User: The target is a carrier domain-containing protein from Promicromonosporaceae.

Target sequence: MPTSSPRLPPADLGTPEIVRSITDVVLEIPADLPHDARFDDHDVDSLVLAEAAVVVTRLYGVEVHEWELRDAGTLQGVADVVRERVAAHRAGR

Starting nanobody, numbered sequentially like the target: QVQLQESGGGLVQAGGSLRLSCAASGSTFTKFLMTWYRQAPGKQREWVATMLTNGKALYASSVEGRFTLSRDNAKNTVYLQMNSLKPEDTAVYYCNLRASSDGYWGQGTQVTVSS

Structure prediction before any mutation:
Amino acid sequence: MPTSSPRLPPADLGTPEIVRSITDVVLEIPADLPHDARFDDHDVDSLVLAEAAVVVTRLYGVEVHEWELRDAGTLQGVADVVRERVAAHRAGR
Amino acid sequence: QVQLQESGGGLVQAGGSLRLSCAASGSTFTKFLMTWYRQAPGKQREWVATMLTNGKALYASSVEGRFTLSRDNAKNTVYLQMNSLKPEDTAVYYCNLRASSDGYWGQGTQVTVSS
């Protein structure tokens, strides 16, 4: 049997999985917030997004910043940022 | 105007311990993040640990199990207890406080771990 190595995130991470990973820790983001809902319209402020950025950094091993999540504007956008950053990390870039 | 002051850095042998403090003055915060970063010469600044607004602590994998965050609300101070220190932990440690879209930085405290 192969020896267990440190687990890497799946290359094809889905939006629901990424969002759930964030909302399970950052309780200020409702678990049922539509993924296309604008943060500006739903009381998801810069402090909440800064918490989300830390959670992403810890869970996925990639660094993201609050301003990147704020610019993404929605949970779908956040998931897209996470996927792109994880892909870049795996490629060594 | 908010000011952050780090303290507690110094020289210690590998396997030793230090406790860093980050004291905030100039305002009282009810909800904030407090983050420790570190930077070794010639390297990028690295995330170390964050105390979330609800008091939960998250740690970089390189320090988890060795470093512990705590907070004293009466003193408006966050502590980083660093145990089992390694030469690789040598860096200037900076605290950052974020209570809104703006963040505040301390001046840093030097930690040097000799082998």
């Amino acid at each position: 049997m192969p020896t267990s190595s440190p687990r890497l995130p799946p290359a094809d991470l889905g939006t629901p999985e990424i969002v759930r990973s964030i909302t399970d820790v950052v309780l200020e983001i409702p678990a049922d917030l539509p993924h296309d809902a604008r943060f500006d319209d739903h009381d998801v402020d810069s402090l909440v997004l800064a918490e989300a950025a830390v959670v992403v950094t810890r869970l996925y091993g990639v660094e993201v910043h609050e301003w990147e999540l704020r610019d993404a504007g929605t949970l779908q956008g956040v998931a897209d940022v996470v996927r792109e950053r994880v892909a870049a990390h795996r490629a060594g870039r | 105007q908010v000011q952050l002051q780090e303290s507690g850095g110094g020289l210690v042998q590998a396997g030793g311990s230090l406790r860093l403090s980050c004291a905030a003055s100039g305002s009282t915060f009810t909800k904030f993040l407090m983050t420790w970063y570190r930077q070794a010469p010639g390297k990028q600044r690295e995330w170390v640990a964050t105390m979330l607004t609800n008091g939960k602590a998250l740690y970089a994998s390189s320090v988890e199990g060795r470093f512990t965050l705590s907070r004293d609300n009466a003193k408006n101070t966050v502590y980083l207890q660093m145990n089992s220190l390694k030469p690789e932990d040598t860096a200037v440690y900076y605290c950052n406080l974020r209570a809104s879209s703006d963040g505040y930085w301390g001046q840093g405290t030097q930690v040097t771990v000799s082998s």

Model: Every structure and outcome here reflects a computed view of the interface, with nothing measured in a lab.

User: Binder A57, in CDR2, has no steady contact with the target. Is the A57T variant predicted to be an improvement or a regression?

Model: Neither; it is predicted to perform on par, so the parent sequence stays. Threonine finds no lasting partner either, which probably explains why its added hydroxyl makes little difference.

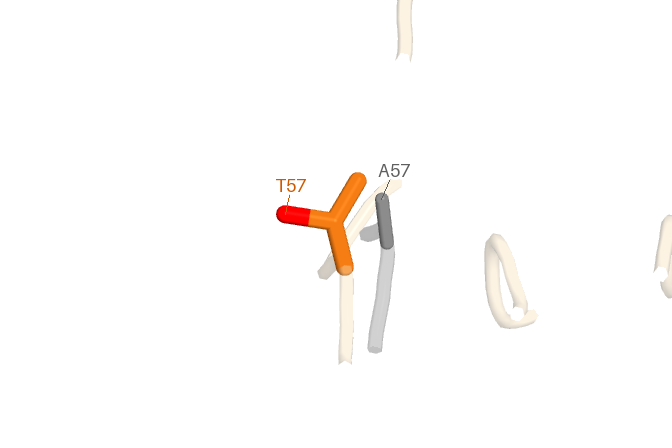
A57T, with no target residue near enough to draw; close-ups show the old side chain in gray, the new in orange and target residues in blue. Each close-up shows one of several predicted models, with close polar atoms joined by dashes; a bond that most other predictions lack is treated as absent in the text.

User: Binder S101, in CDR3, makes a backbone hydrogen bond with target S46. Which way does S101A shift predicted affinity?

Model: Downward, so serine stays. Alanine only grazes S46 and the hydrogen bond disappears. Binder L58 also loses target V54, and binder R98 loses target L47, suggesting that this small polar residue helps seat the wider interface.

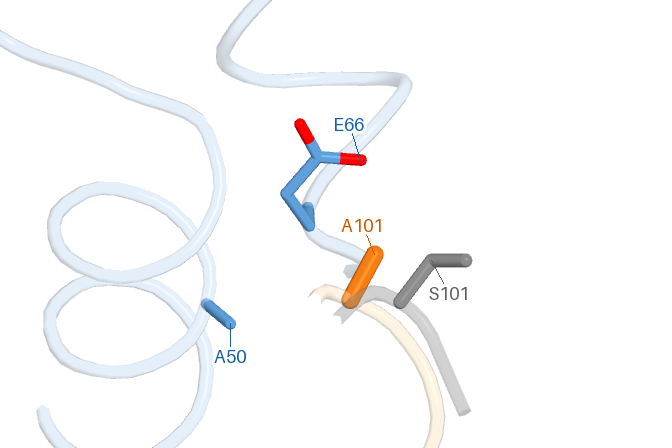
S101A with target A50 and E66, the old binder overlaid on the new pose.

User: Binder Y59, in CDR2, has a backbone hydrogen bond with target R58. Can the Y59P variant out-bind the parent sequence?

Model: No, it ties in the predictions and is not kept. Proline preserves the backbone bond to R58, so the tyrosine ring appears to contribute little.

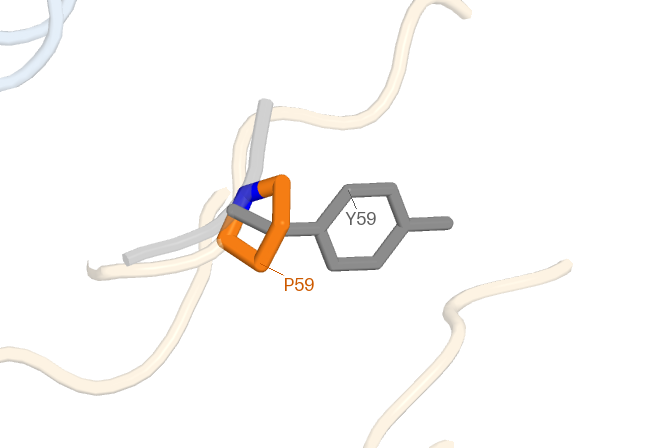
Y59P, with no target residue close enough to be drawn.

User: Binder T50, in CDR2, rests against V54 on a target helix. Does T50Y undermine what the parent sequence does well?

Model: Yes, predicted binding suffers badly, and threonine stays. The variant cannot be placed reliably on the target. A large aromatic ring probably has no room where threonine meets the helix.

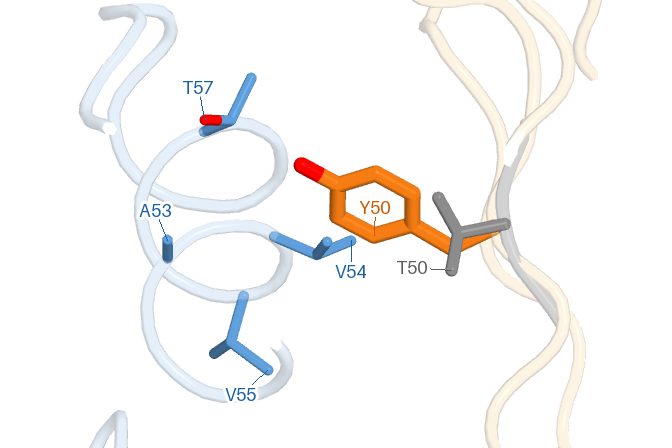
T50Y overlaid on the earlier pose, with target A53, V54, V55 and T57.

User: Binder L33, in CDR1, lies against target L47, A50 and E51. Is L33Y an improvement or a regression?

Model: A large predicted regression, with no dependable binding pose. Leucine covers a mostly nonpolar stretch of helix, where tyrosine may be too bulky and rigid to fit.

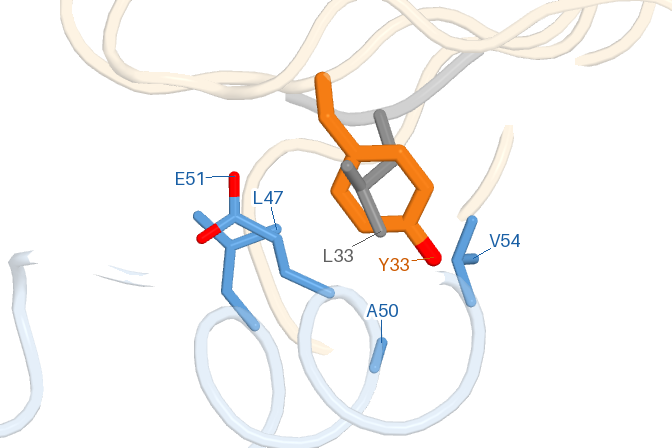
L33Y beside target L47, A50, E51 and V54.

User: L33A puts a small side chain at that same contact with target L47, A50 and E51. Which way does affinity move?

Model: Sharply downward in the predictions, again without a convincing pose. Alanine is nonpolar but presumably too short to reach the surface that leucine covers.

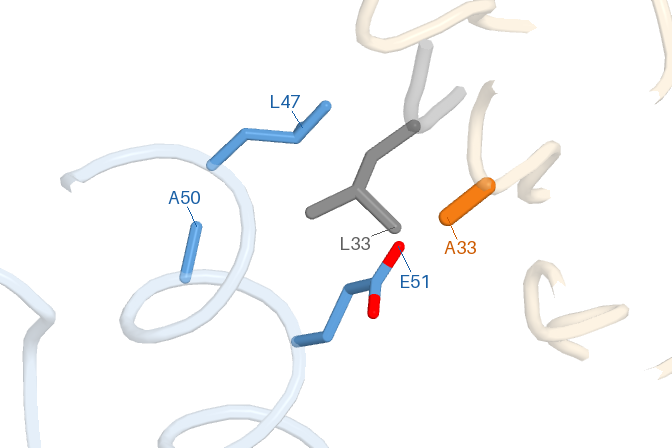
L33A beside target L47, A50 and E51.

User: Can L33T, with threonine facing those same target residues, out-bind the parent sequence?

Model: No, it is predicted to fall far short, and its placement is uncertain. Threonine is shorter and more polar than leucine, so the site seems to need nonpolar reach. L33 stays.

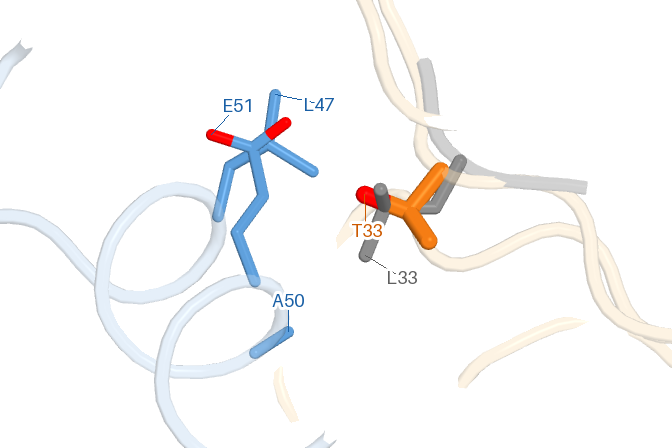
L33T overlaid on the earlier pose, with target L47, A50 and E51.

User: T50V swaps a hydroxyl for a methyl at the binder's contact with target V54. Does that undermine the parent sequence?

Model: Yes, predicted binding weakens, so T50 remains. Valine still touches V54, but binder L58 moves off target V54 and V55 and onto target R58. The two side chains are nearly the same size, so the hydroxyl may help hold the local arrangement.

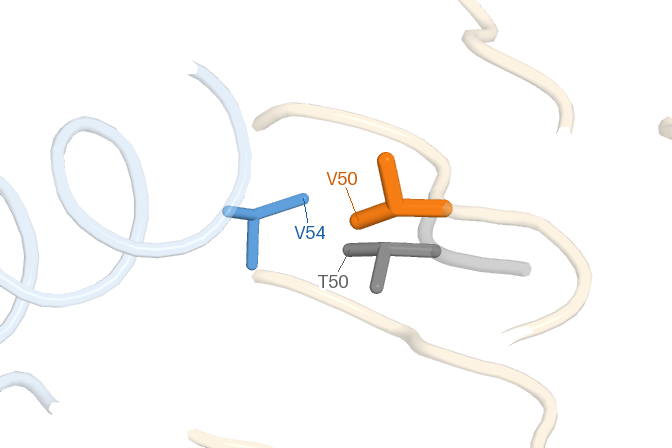
T50V beside target V54.

User: Binder R98, in CDR3, leans on target L47 and A50. Is R98F an improvement or a regression?

Model: A predicted improvement, and it becomes the parent sequence. Phenylalanine keeps those contacts and extends to target S46 and E66. Elsewhere, binder L58 meets target R58, binder S61 meets target P6, and binder S101 gains a hydrogen bond to S46. Arginine has no salt bridge here, so an uncharged ring probably suits this largely nonpolar patch better.

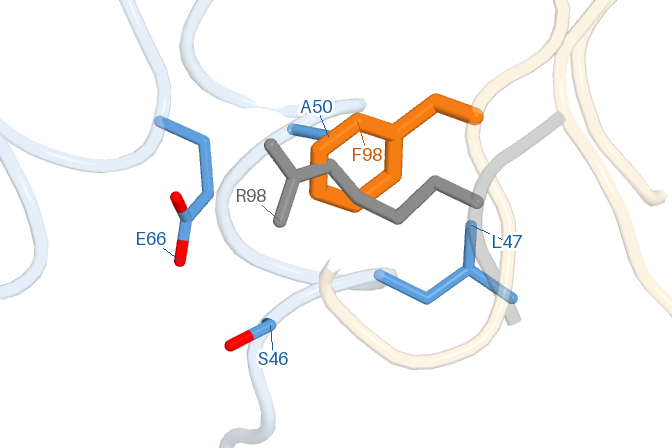
R98F with target S46, L47, A50 and E66.

User: Binder F32, in CDR1, only brushes target L47. In which direction does F32R shift affinity?

Model: Affinity likely drops, and F32 stays. Arginine is just as marginal at L47, while binder K31 loses L47 and binder S61 loses target P6. The effect looks indirect: phenylalanine may support the shape of CDR1.

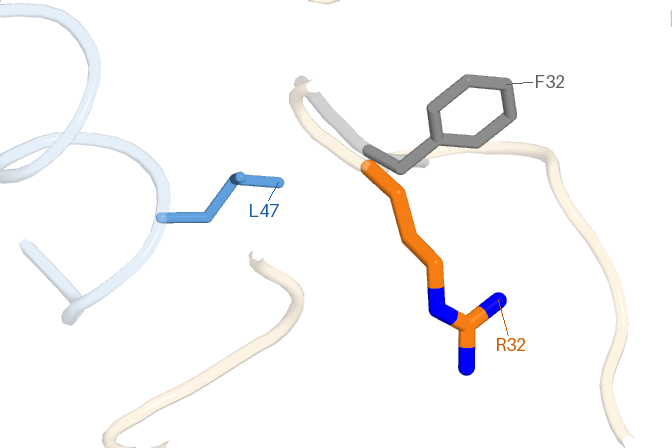
F32R near target L47.

User: Binder T50 touches target V54, and binder F98 covers target S46, L47, A50 and E66. Can a variant with both T50L and F98H out-bind the parent sequence?

Model: No, it falls far short in the predictions, with no trustworthy pose, and neither substitution is kept. Leucine might crowd V54, and histidine might be too polar for its patch, but their effects cannot be separated.

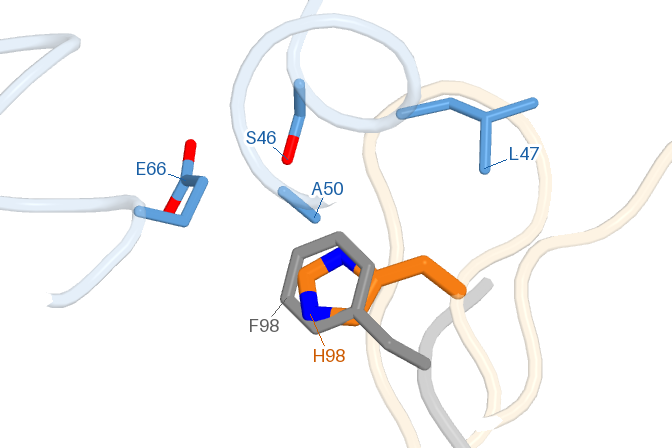
F98H, from the variant that also carries T50L, with target S46, L47, A50 and E66.

User: Binder L58, in CDR2, now sits against target V55 and R58. Does L58V undermine the parent sequence?

Model: Yes, predicted binding falls steeply, so leucine stays. Valine holds on to R58 but loses V55, and binder S61 parts from target P6. The shorter side chain probably cannot span this part of the helix.

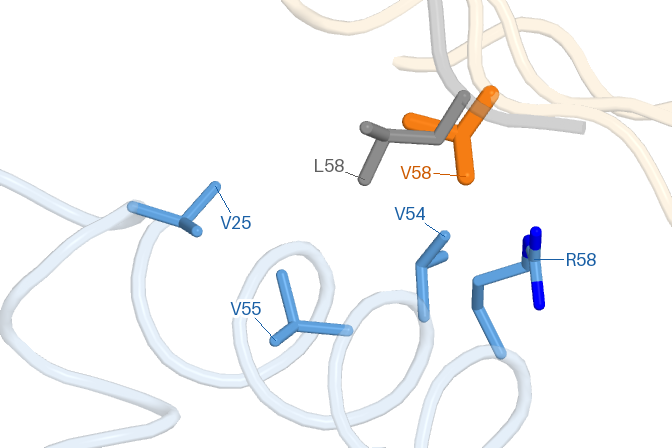
L58V with target V25, V54, V55 and R58.

User: In the current parent sequence, binder K31 touches target L47, and binder L33 touches target L47, A50 and E51. Are K31R and L33M together an improvement or a regression?

Model: A predicted improvement, and both carry forward. R31 keeps L47 and forms a salt bridge with target D45. M33 keeps A50 and E51, trading L47 for target V54. Binder T53 gains a hydrogen bond to target E28 and binder L58 reaches target V25, although the S61 contact with target P6 and an S101 hydrogen bond to target S46 disappear.

Arginine's broad charged tip plausibly suits the acidic loop, while flexible methionine supplies nonpolar reach. Neither can be credited alone.

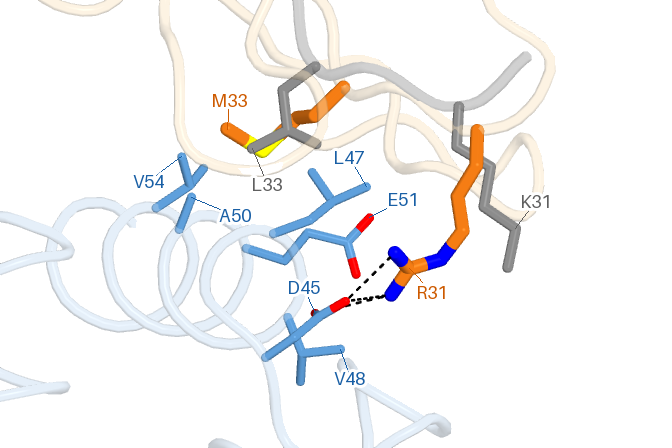
K31R and L33M with target D45, L47, V48, A50, E51 and V54.

User: Binder L52, in CDR2, rests against target E51. Which way does L52R move affinity?

Model: Strongly downward, as predicted, so L52 stays. Arginine forms a salt bridge with E51 and a hydrogen bond to the backbone of target V25, but the pose shifts. Binder T53 loses its bond to target E28, and binder L58 loses V25. The new charge pair apparently costs more in overall fit than it returns.

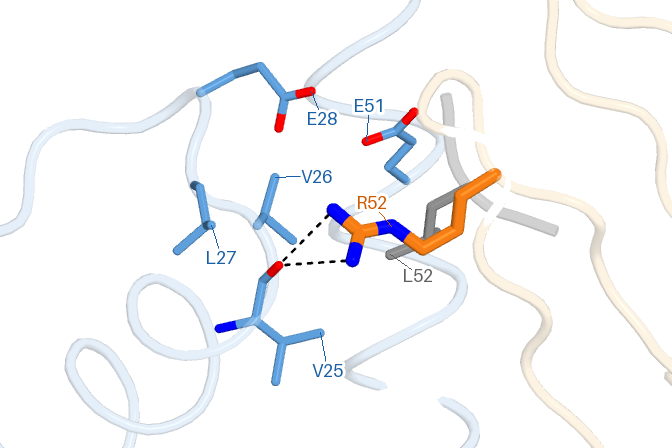
L52R with target V25, V26, L27, E28 and E51.

User: Binder S100, in CDR3, makes only glancing contact with target S46 and L47. Can S100T out-bind the parent sequence?

Model: No, it is predicted to fall short and is dropped. Threonine remains peripheral. Binder N54 gains a hydrogen bond to the backbone of target V25, but binder W47, L58 and F98 lose target V54, V25 and E66, respectively. The extra methyl may nudge CDR3 and disturb packing farther away.

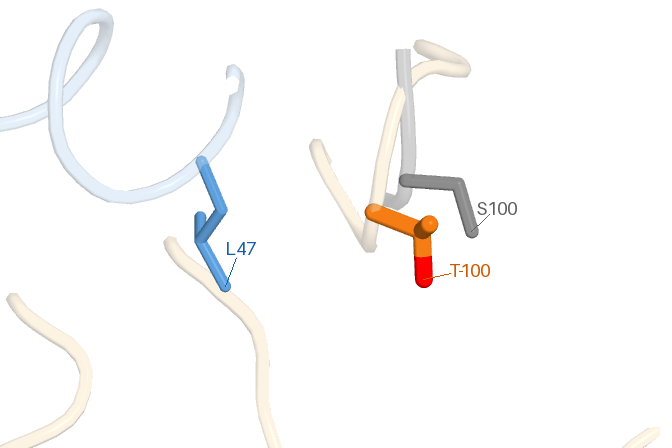
S100T near target L47.

User: Binder Y59 now only skims target R58. Does Y59F undermine the parent sequence?

Model: No, it keeps pace in the predictions, and the parent sequence is unchanged. Phenylalanine makes a backbone hydrogen bond with target R7. Together with the proline variant, this suggests that the side chain matters little here.

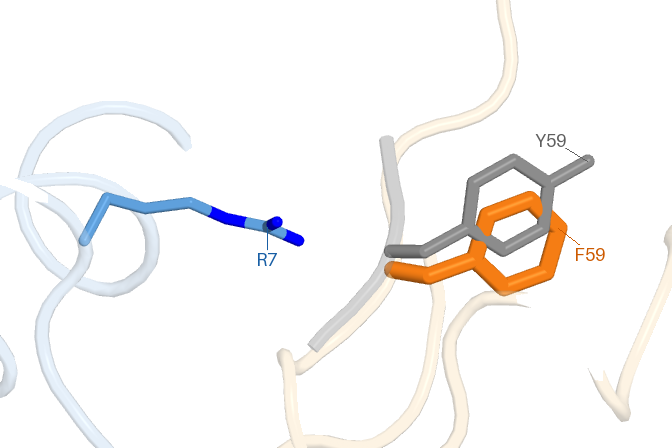
Y59F with target R7.

User: Binder T53, in CDR2, hydrogen-bonds to target E28 and E51, has a backbone bond with E51, and nestles against target L47 and E51. Is T53H an improvement or a regression?

Model: A predicted improvement, and it joins the parent sequence. Histidine preserves all those interactions, while binder R31 gains a salt bridge with E28. Its own partners don't explain the gain, though the ring may position E28 more favorably for R31.

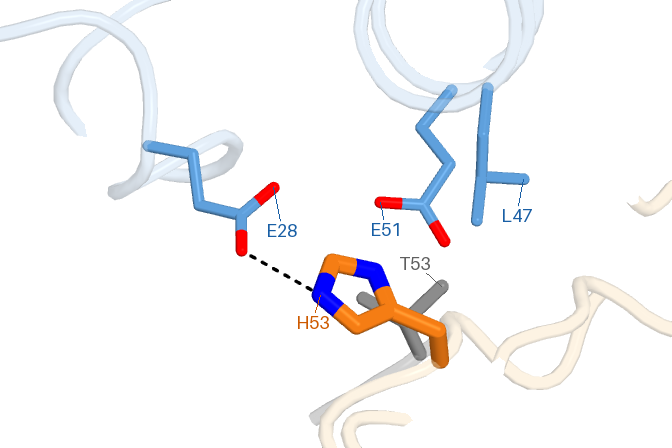
T53H with target E28, L47 and E51.

User: Binder M33 lies along target A50, E51 and V54. In which direction does M33N shift affinity?

Model: Predicted affinity drops sharply, no reliable pose emerges, and methionine stays. A short polar amide probably covers this helix face poorly. Of the residues tried here, only leucine and methionine, both long, nonpolar and nonaromatic, support a credible complex.

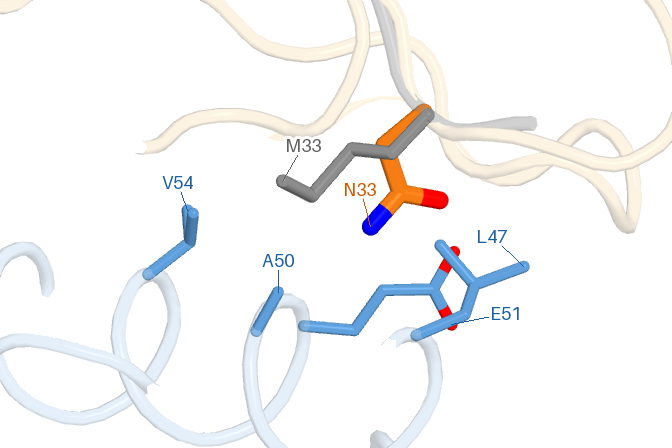
M33N overlaid on the earlier pose, with target L47, A50, E51 and V54.

User: Which design is best overall?

Model: The one carrying K31R, L33M, T53H and R98F. It is predicted to bind far better than the starting nanobody, and its interface is modelled with confidence.

Final sequence: QVQLQESGGGLVQAGGSLRLSCAASGSTFTRFMMTWYRQAPGKQREWVATMLHNGKALYASSVEGRFTLSRDNAKNTVYLQMNSLKPEDTAVYYCNLFASSDGYWGQGTQVTVSS

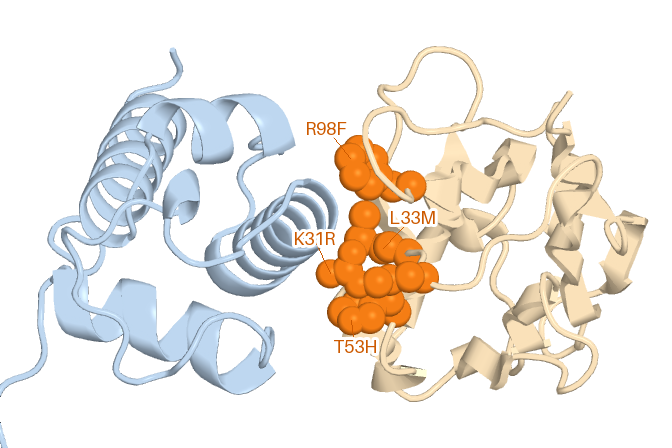
The whole final complex, with the target in pale blue, the binder in pale orange and the side chains that differ from the start as orange spheres.

User: What does this target want from a binder?

Model: The predictions favor nonpolar coverage of the helix running from target S46 to R58. That means methionine or leucine at binder 33, phenylalanine over arginine at 98, and leucine at 52 and 58, with threonine at 50 beside target V54. Framework W47 also lies on this helix, and binder K56 touches target V25, though neither is varied.

Around that core, they favor partners for the target's acidic residues. Binder H53 hydrogen-bonds to target E28 and E51, and binder R31, tested only alongside M33, pairs with target E28 and D45. Framework R45, also never varied, pairs with target E63.

They disfavor short, polar or aromatic residues at binder 33, tyrosine or valine at 50, valine at 58, and arginine at 52 if its salt bridge displaces the pose. Binder F32, S100 and S101 seem best retained despite their light contacts, while 57 and 59 tolerate the substitutions tried without predicted gain.